Client: The target is a DUF6265 family protein from Fulvivirga, possibly just one domain of it, and the binder is a 67-residue miniprotein.

Target sequence: MKATNSIGTIMAAAISFFLINPVSAQEKEFNIDNYQWLVGHWIGDGFGGVSEELWAPPVDGVMMGMYRNVQNGKVSFYELINLSKEGMRLKHFKSDLVAWEDKEEMVKFELLDFDDNTLVFDALKIYKVDIDNIKMELRLNNKGEIKIETFQFARQK

Starting binder: MKIVEYTADELDEILDKATNVQEFDLNLNGEIRWAAFYTDENGDSRFLRILDVDPDGDTYKLVVDED

What does the site look like?

Consultant: It is mostly strands and loops. The binder's second strand makes backbone hydrogen bonds with target N141 and K108, and lays F24, L26 and L28 against a hydrophobic patch of target F47, L138, L140 and V107. Other binder residues meet an acidic target loop running from W100 to M106. All structures and binding outcomes here are predicted by computer, not measured in a laboratory.

Client: What does L28I do to the binder?

Consultant: The model finds it about as likely to bind as the start, which remains the baseline. Leucine on the second strand rests on target V107. Isoleucine keeps that contact and adds target E105, but binder L26 loses touch with V107, so the changes may cancel.

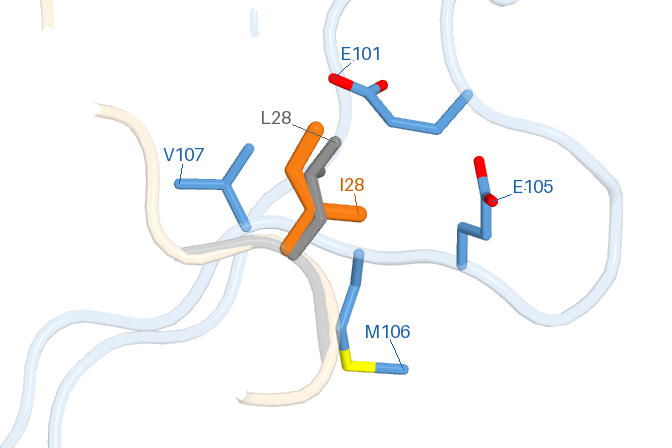
Binder substitution L28I near target E105 and V107, with the old side chain gray, the new one orange and target residues blue. In every panel, a dashed line is a polar contact in that particular model; the text follows the consensus of the predictions, so the two can differ.

Client: And N29S, in the loop after that strand?

Consultant: Binding becomes far less likely, by the model. Asparagine hydrogen-bonds to the backbone of target E104 and M106 and lies against E105. The serine variant has no reliable placement, perhaps because a short hydroxyl cannot reproduce the amide's bonds.

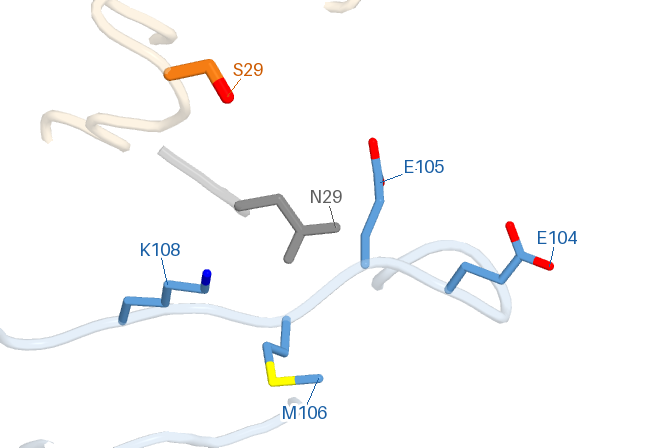
N29S, laid onto the earlier design's pose, beside target E104, E105 and M106.

Client: What about the longer side chain of N29E?

Consultant: This too is predicted to be far less likely to bind, with no clear binding position. Glutamate cannot donate a hydrogen bond to backbone carbonyls, and it brings negative charge to an acidic loop. Both substitutions suggest a need for asparagine's particular reach and bonding pattern.

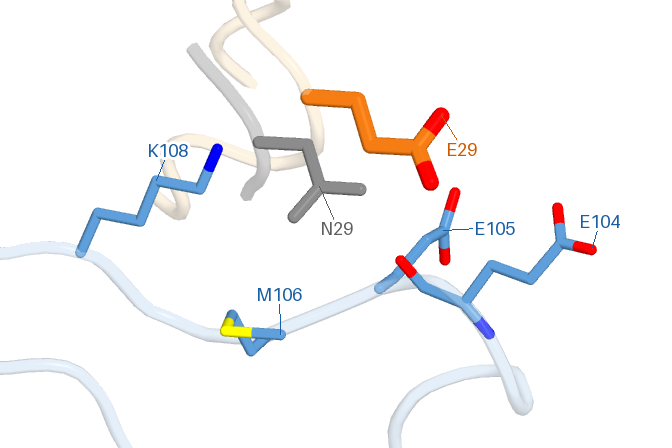
N29E beside target E104, E105 and M106.

Client: How do L28Y and R49E fare together?

Consultant: The model makes binding far less likely and cannot place the binder confidently. R49, on the binder's fourth strand, bonds to the target W100 backbone and forms a salt bridge with E105, which glutamate would probably repel. Tyrosine might also crowd target V107. Either could be responsible.

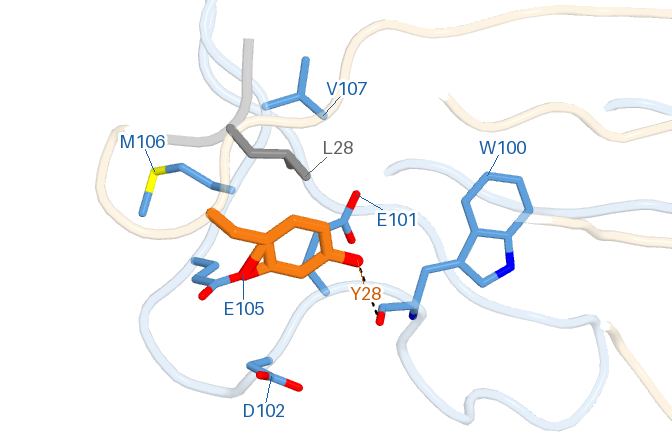
L28Y near target W100, E105 and V107.

Client: Suppose we pair E23S with N29K.

Consultant: That variant is much less likely to bind, by the model, and has no dependable pose. Binder E23 pairs its backbone with target N141 and also contacts N142 and K143, while lysine removes the N29 amide. The earlier N29 results make that position a suspect, but the effects aren't separated.

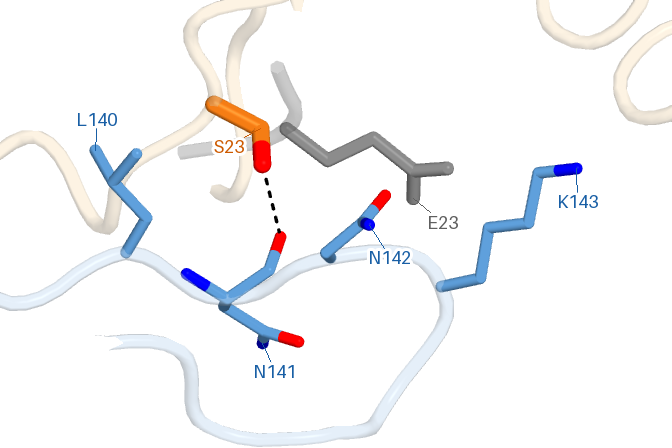
E23S beside target N141, N142 and K143.

Client: What happens with R49I alone?

Consultant: Predicted binding is far less likely. Isoleucine can supply neither the salt bridge to target E105 nor arginine's side-chain hydrogen bonding near W100. The model settles on no arrangement, so we cannot see what it would touch instead.

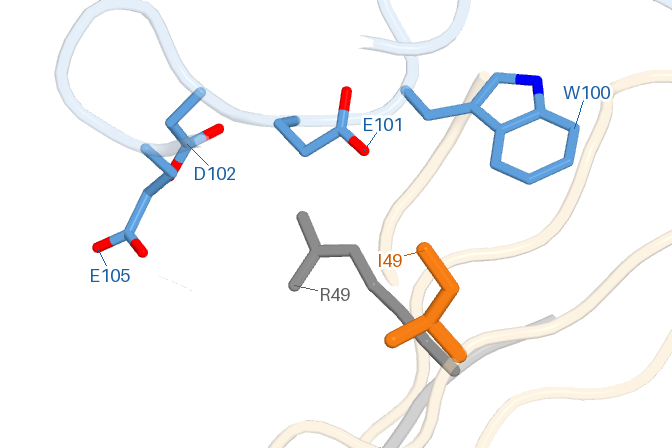
R49I near target W100, E101 and E105.

Client: And L28I combined with L51K?

Consultant: This one is more likely to bind, by the model, and becomes the baseline with both substitutions. Binder loop residue L51 has no steady target contact, whereas lysine forms a salt bridge with target D102. Position 28 shifts from target V107 to E105, and binder R33 gains a salt bridge with E105. Since L28I alone is neutral, the lysine probably makes the difference by complementing the acidic loop, though the two may cooperate.

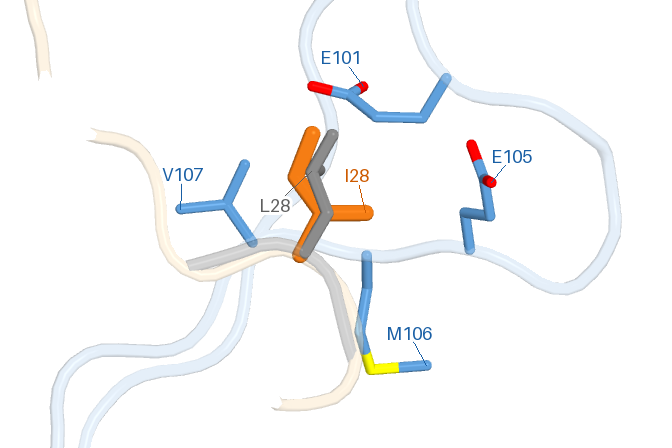
L28I near target E101, E105 and V107.

Client: What do E23A and I32T do?

Consultant: They leave binding about equally likely in the model, so neither is kept. Alanine preserves the backbone pairing with target N141 but drops the contacts with N142 and K143. Position 32, on the third strand, has no steady contact either way. Binder N20 and W34 gain hydrogen bonds while Q22 and F24 lose some packing. The glutamate side chain appears dispensable here.

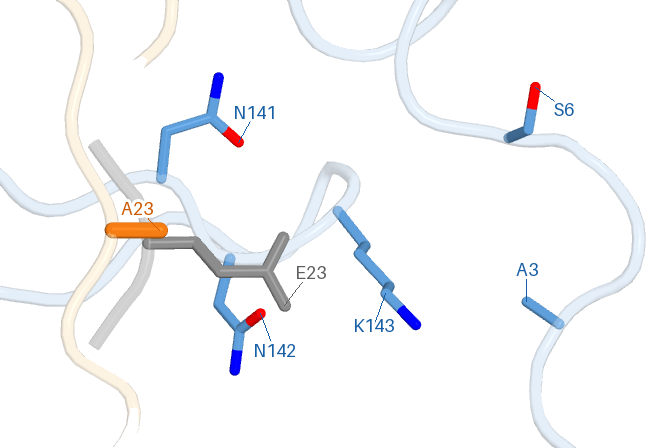
E23A near target S6, N141, N142 and K143.

Client: Does N42D change anything?

Consultant: The predicted likelihood of binding is essentially unchanged, and the baseline stands. Neither residue in this binder loop contacts the target steadily, so the added charge presumably has little to act on.

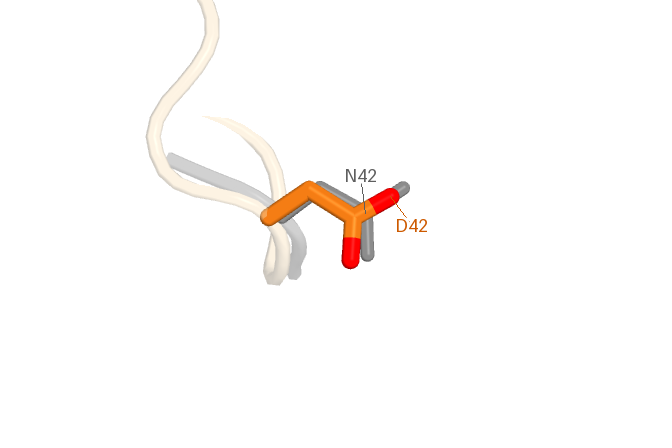
N42D, with no target residue close enough to be drawn.

Client: How about D12V with N27Q?

Consultant: By the model, the pair is far less likely to bind. D12, in the binder's helix, only grazes target K143, and valine makes no steady contact. Glutamine at 27 keeps asparagine's backbone bond and packing with target K108. These contacts don't explain so large a drop.

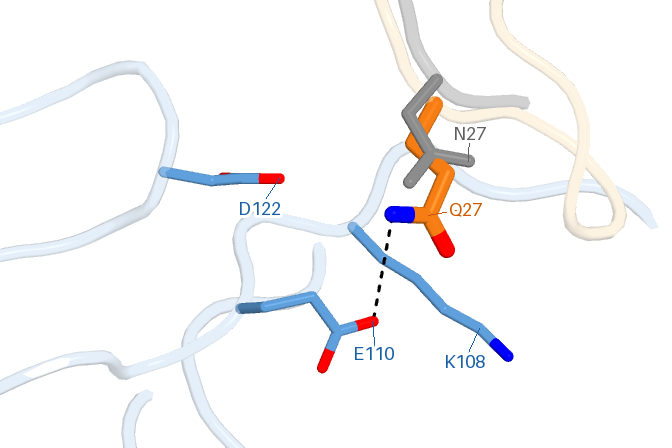
N27Q near target K108, E110 and D122.

Client: What does R49L give?

Consultant: A variant that is more likely to bind, by the model, and a new baseline. Leucine trades arginine's hydrogen bond and salt bridge for packing against target W100 and E101. Among other shifts, binder I28 regains target V107, while F24 loses L138.

The contrast with R49I may reflect shape, since leucine branches farther from the backbone. But this baseline also has K51 and R33 pairing with the acidic loop, which may make arginine expendable. Shape and background aren't separated.

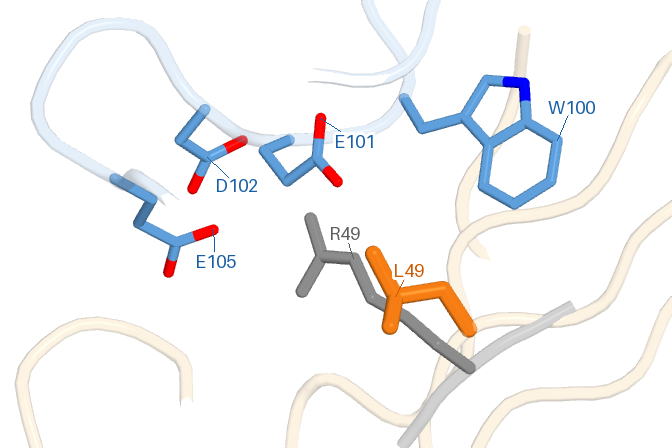
R49L near target W100, E101 and E105.

Client: Next, E23Q with the reversion I28L?

Consultant: The model rates that far less likely to bind. Glutamine keeps a backbone hydrogen bond to target N142 but loses the packing there and the pairing with N141. Leucine touches target M106 and V107 instead of E105 and V107. The lost strand pairing is a plausible cause, though neither substitution is isolated.

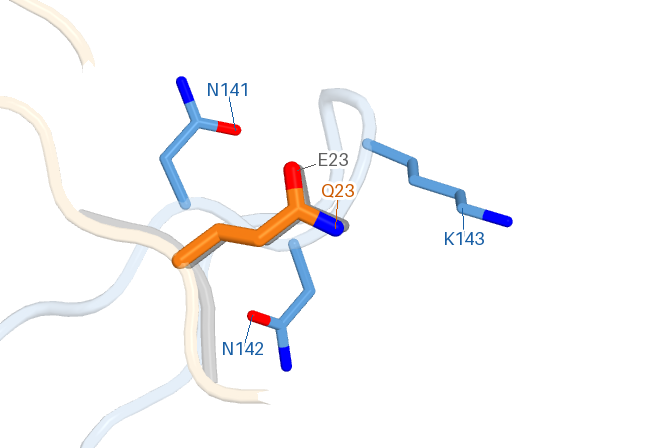
E23Q beside target N141, N142 and K143.

Client: And E23P with D65K?

Consultant: Binding is again much less likely in the model, with no convincing pose. Proline lacks the backbone NH used in strand pairing, which could disrupt the link to target N141. D65, near the binder's end, forms a salt bridge with target K94, so lysine there would put like charges together. Both could contribute.

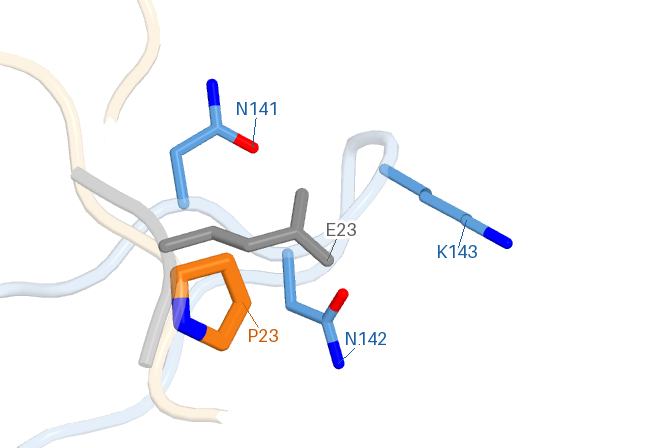
E23P beside target N141, N142 and K143.

Client: What about I28K and R33P?

Consultant: Together they are predicted to be far less likely to bind, and the binder's position becomes uncertain. Lysine puts a charge where isoleucine covers target V107. Proline removes R33's salt bridge with target E105 and may distort the binder's third strand. The blame cannot be divided.

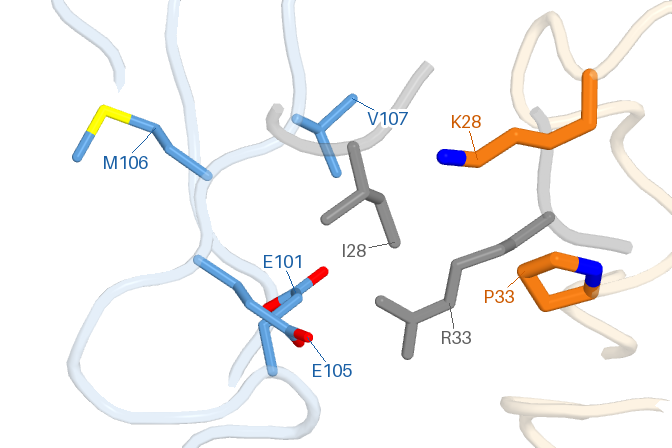
I28K and R33P, laid onto the earlier design's pose, near target E105, M106 and V107.

Client: How does the binder take Q22N with F47P?

Consultant: It is more likely to bind, by the model, and both substitutions enter the baseline. The shorter N22 still touches target F47 but gives up L140 and a hydrogen bond to K147. At the binder's own position 47, proline keeps target W100 and loses K94.

Elsewhere, binder F24 regains target L138, L26 reaches H92, and D44 forms a salt bridge with K74, while F37 loses Q71 and S76. Smaller side chains may let the binder settle differently, but neither substitution can be credited alone.

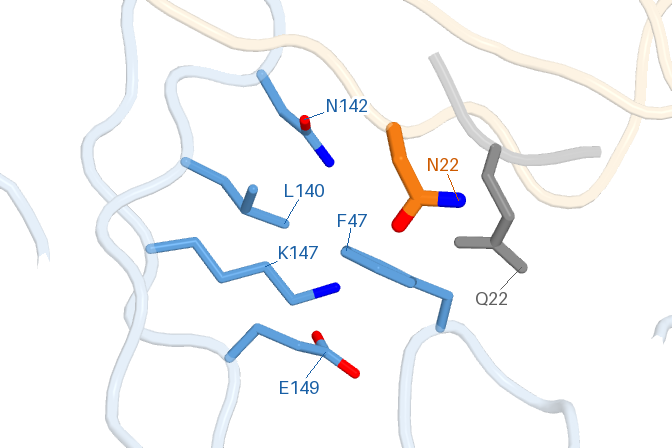
Q22N near target F47, L140 and K147.

Client: What follows from N29Y with F37L?

Consultant: The model makes it far less likely to bind. Tyrosine lies along target E104 to M106 and still bonds to the E104 backbone, but the hydrogen bonds to M106 disappear. On the third strand, leucine keeps target F77 and exchanges target F47 for W100. Binder E23 and N27 also lose contacts. This fits a need for asparagine at 29, although F37L may share the cost.

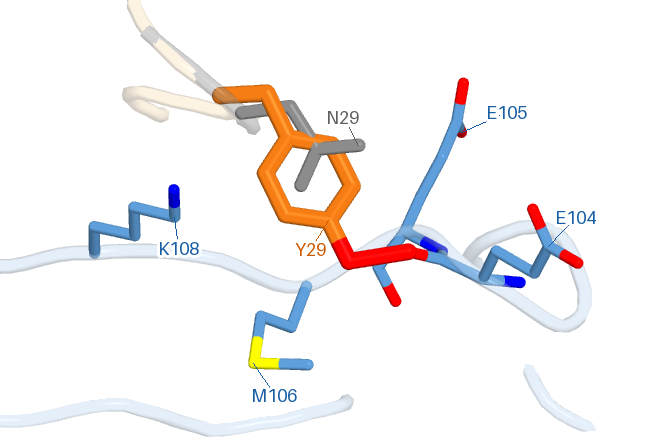
N29Y beside target E104, E105 and M106.

Client: And T59I?

Consultant: Binding is about as likely as before, by the model, so the baseline holds. This binder loop position has no steady target contact with either side chain.

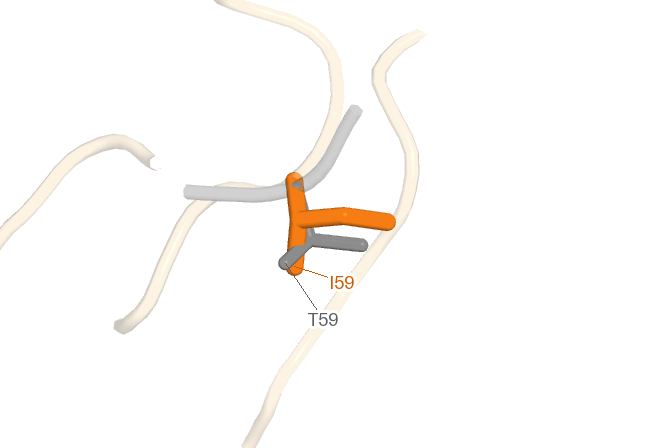
T59I, with no target residue close enough to be drawn.

Client: What about A18G with T39I?

Consultant: The predicted chance of binding hardly moves, and neither is kept. Loop position 18 stays clear of the target. Isoleucine on the third strand adds a contact with target Q71, but touching that polar side chain apparently brings little.

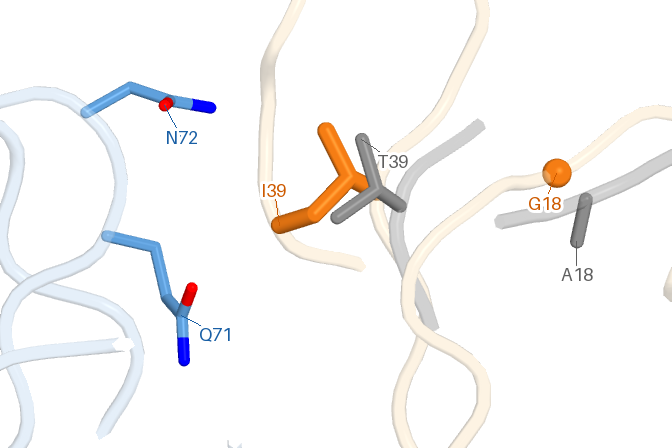
T39I and A18G, with target Q71 and N72.

Client: And P55E together with T59I?

Consultant: The model finds them no more or less likely to bind, leaving the baseline in place. Both sit in a binder loop without steady target contacts before or after, which probably explains it.

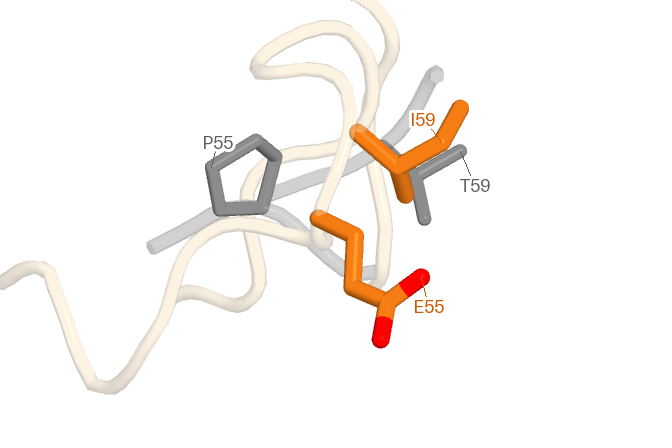
P55E and T59I, with the old binder laid onto the new pose and no target residue close enough to be drawn.

Client: Which design comes out best overall?

Consultant: The one carrying Q22N, L28I, F47P, R49L and L51K. By the model, it is far more likely to bind than the start, and its interface is confidently predicted.

Final binder: MKIVEYTADELDEILDKATNVNEFDLNINGEIRWAAFYTDENGDSRPLLIKDVDPDGDTYKLVVDED

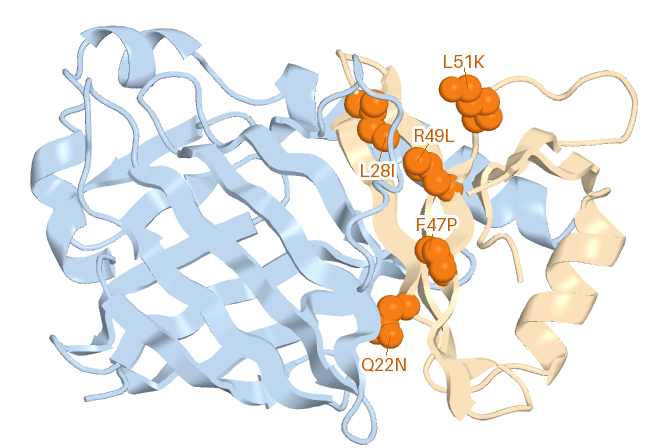
The whole final complex, with the target pale blue, the binder pale orange and side chains that differ from the start as orange spheres.

Client: So what does this target want from a binder?

Consultant: The predictions favor a strand whose backbone bonds to target N141 and K108 through binder positions 23 and 27, with hydrophobic side chains at 24, 26 and 28 covering target F47, L138, L140 and V107. Asparagine at 29 appears to anchor it to the backbone of target E104 and M106, and every variant replacing it fares far worse.

Around the acidic loop, they favor positive binder residues, K51 and R33, facing target D102 and E105. With those in place, leucine at 49 suits target W100 and E101. The smaller binder residues N22 and P47 are favored as a pair, while binder F37 meets target F77, and D44 and D65 pair with target K74 and K94.

They argue against replacing N29 and, less certainly because those substitutions come in pairs, against proline at 23 or 33, a bulky or charged residue at 28, and charge reversals at 49 or 65. Changes at the non-contacting loop positions 18, 42, 55 and 59 offer little predicted gain.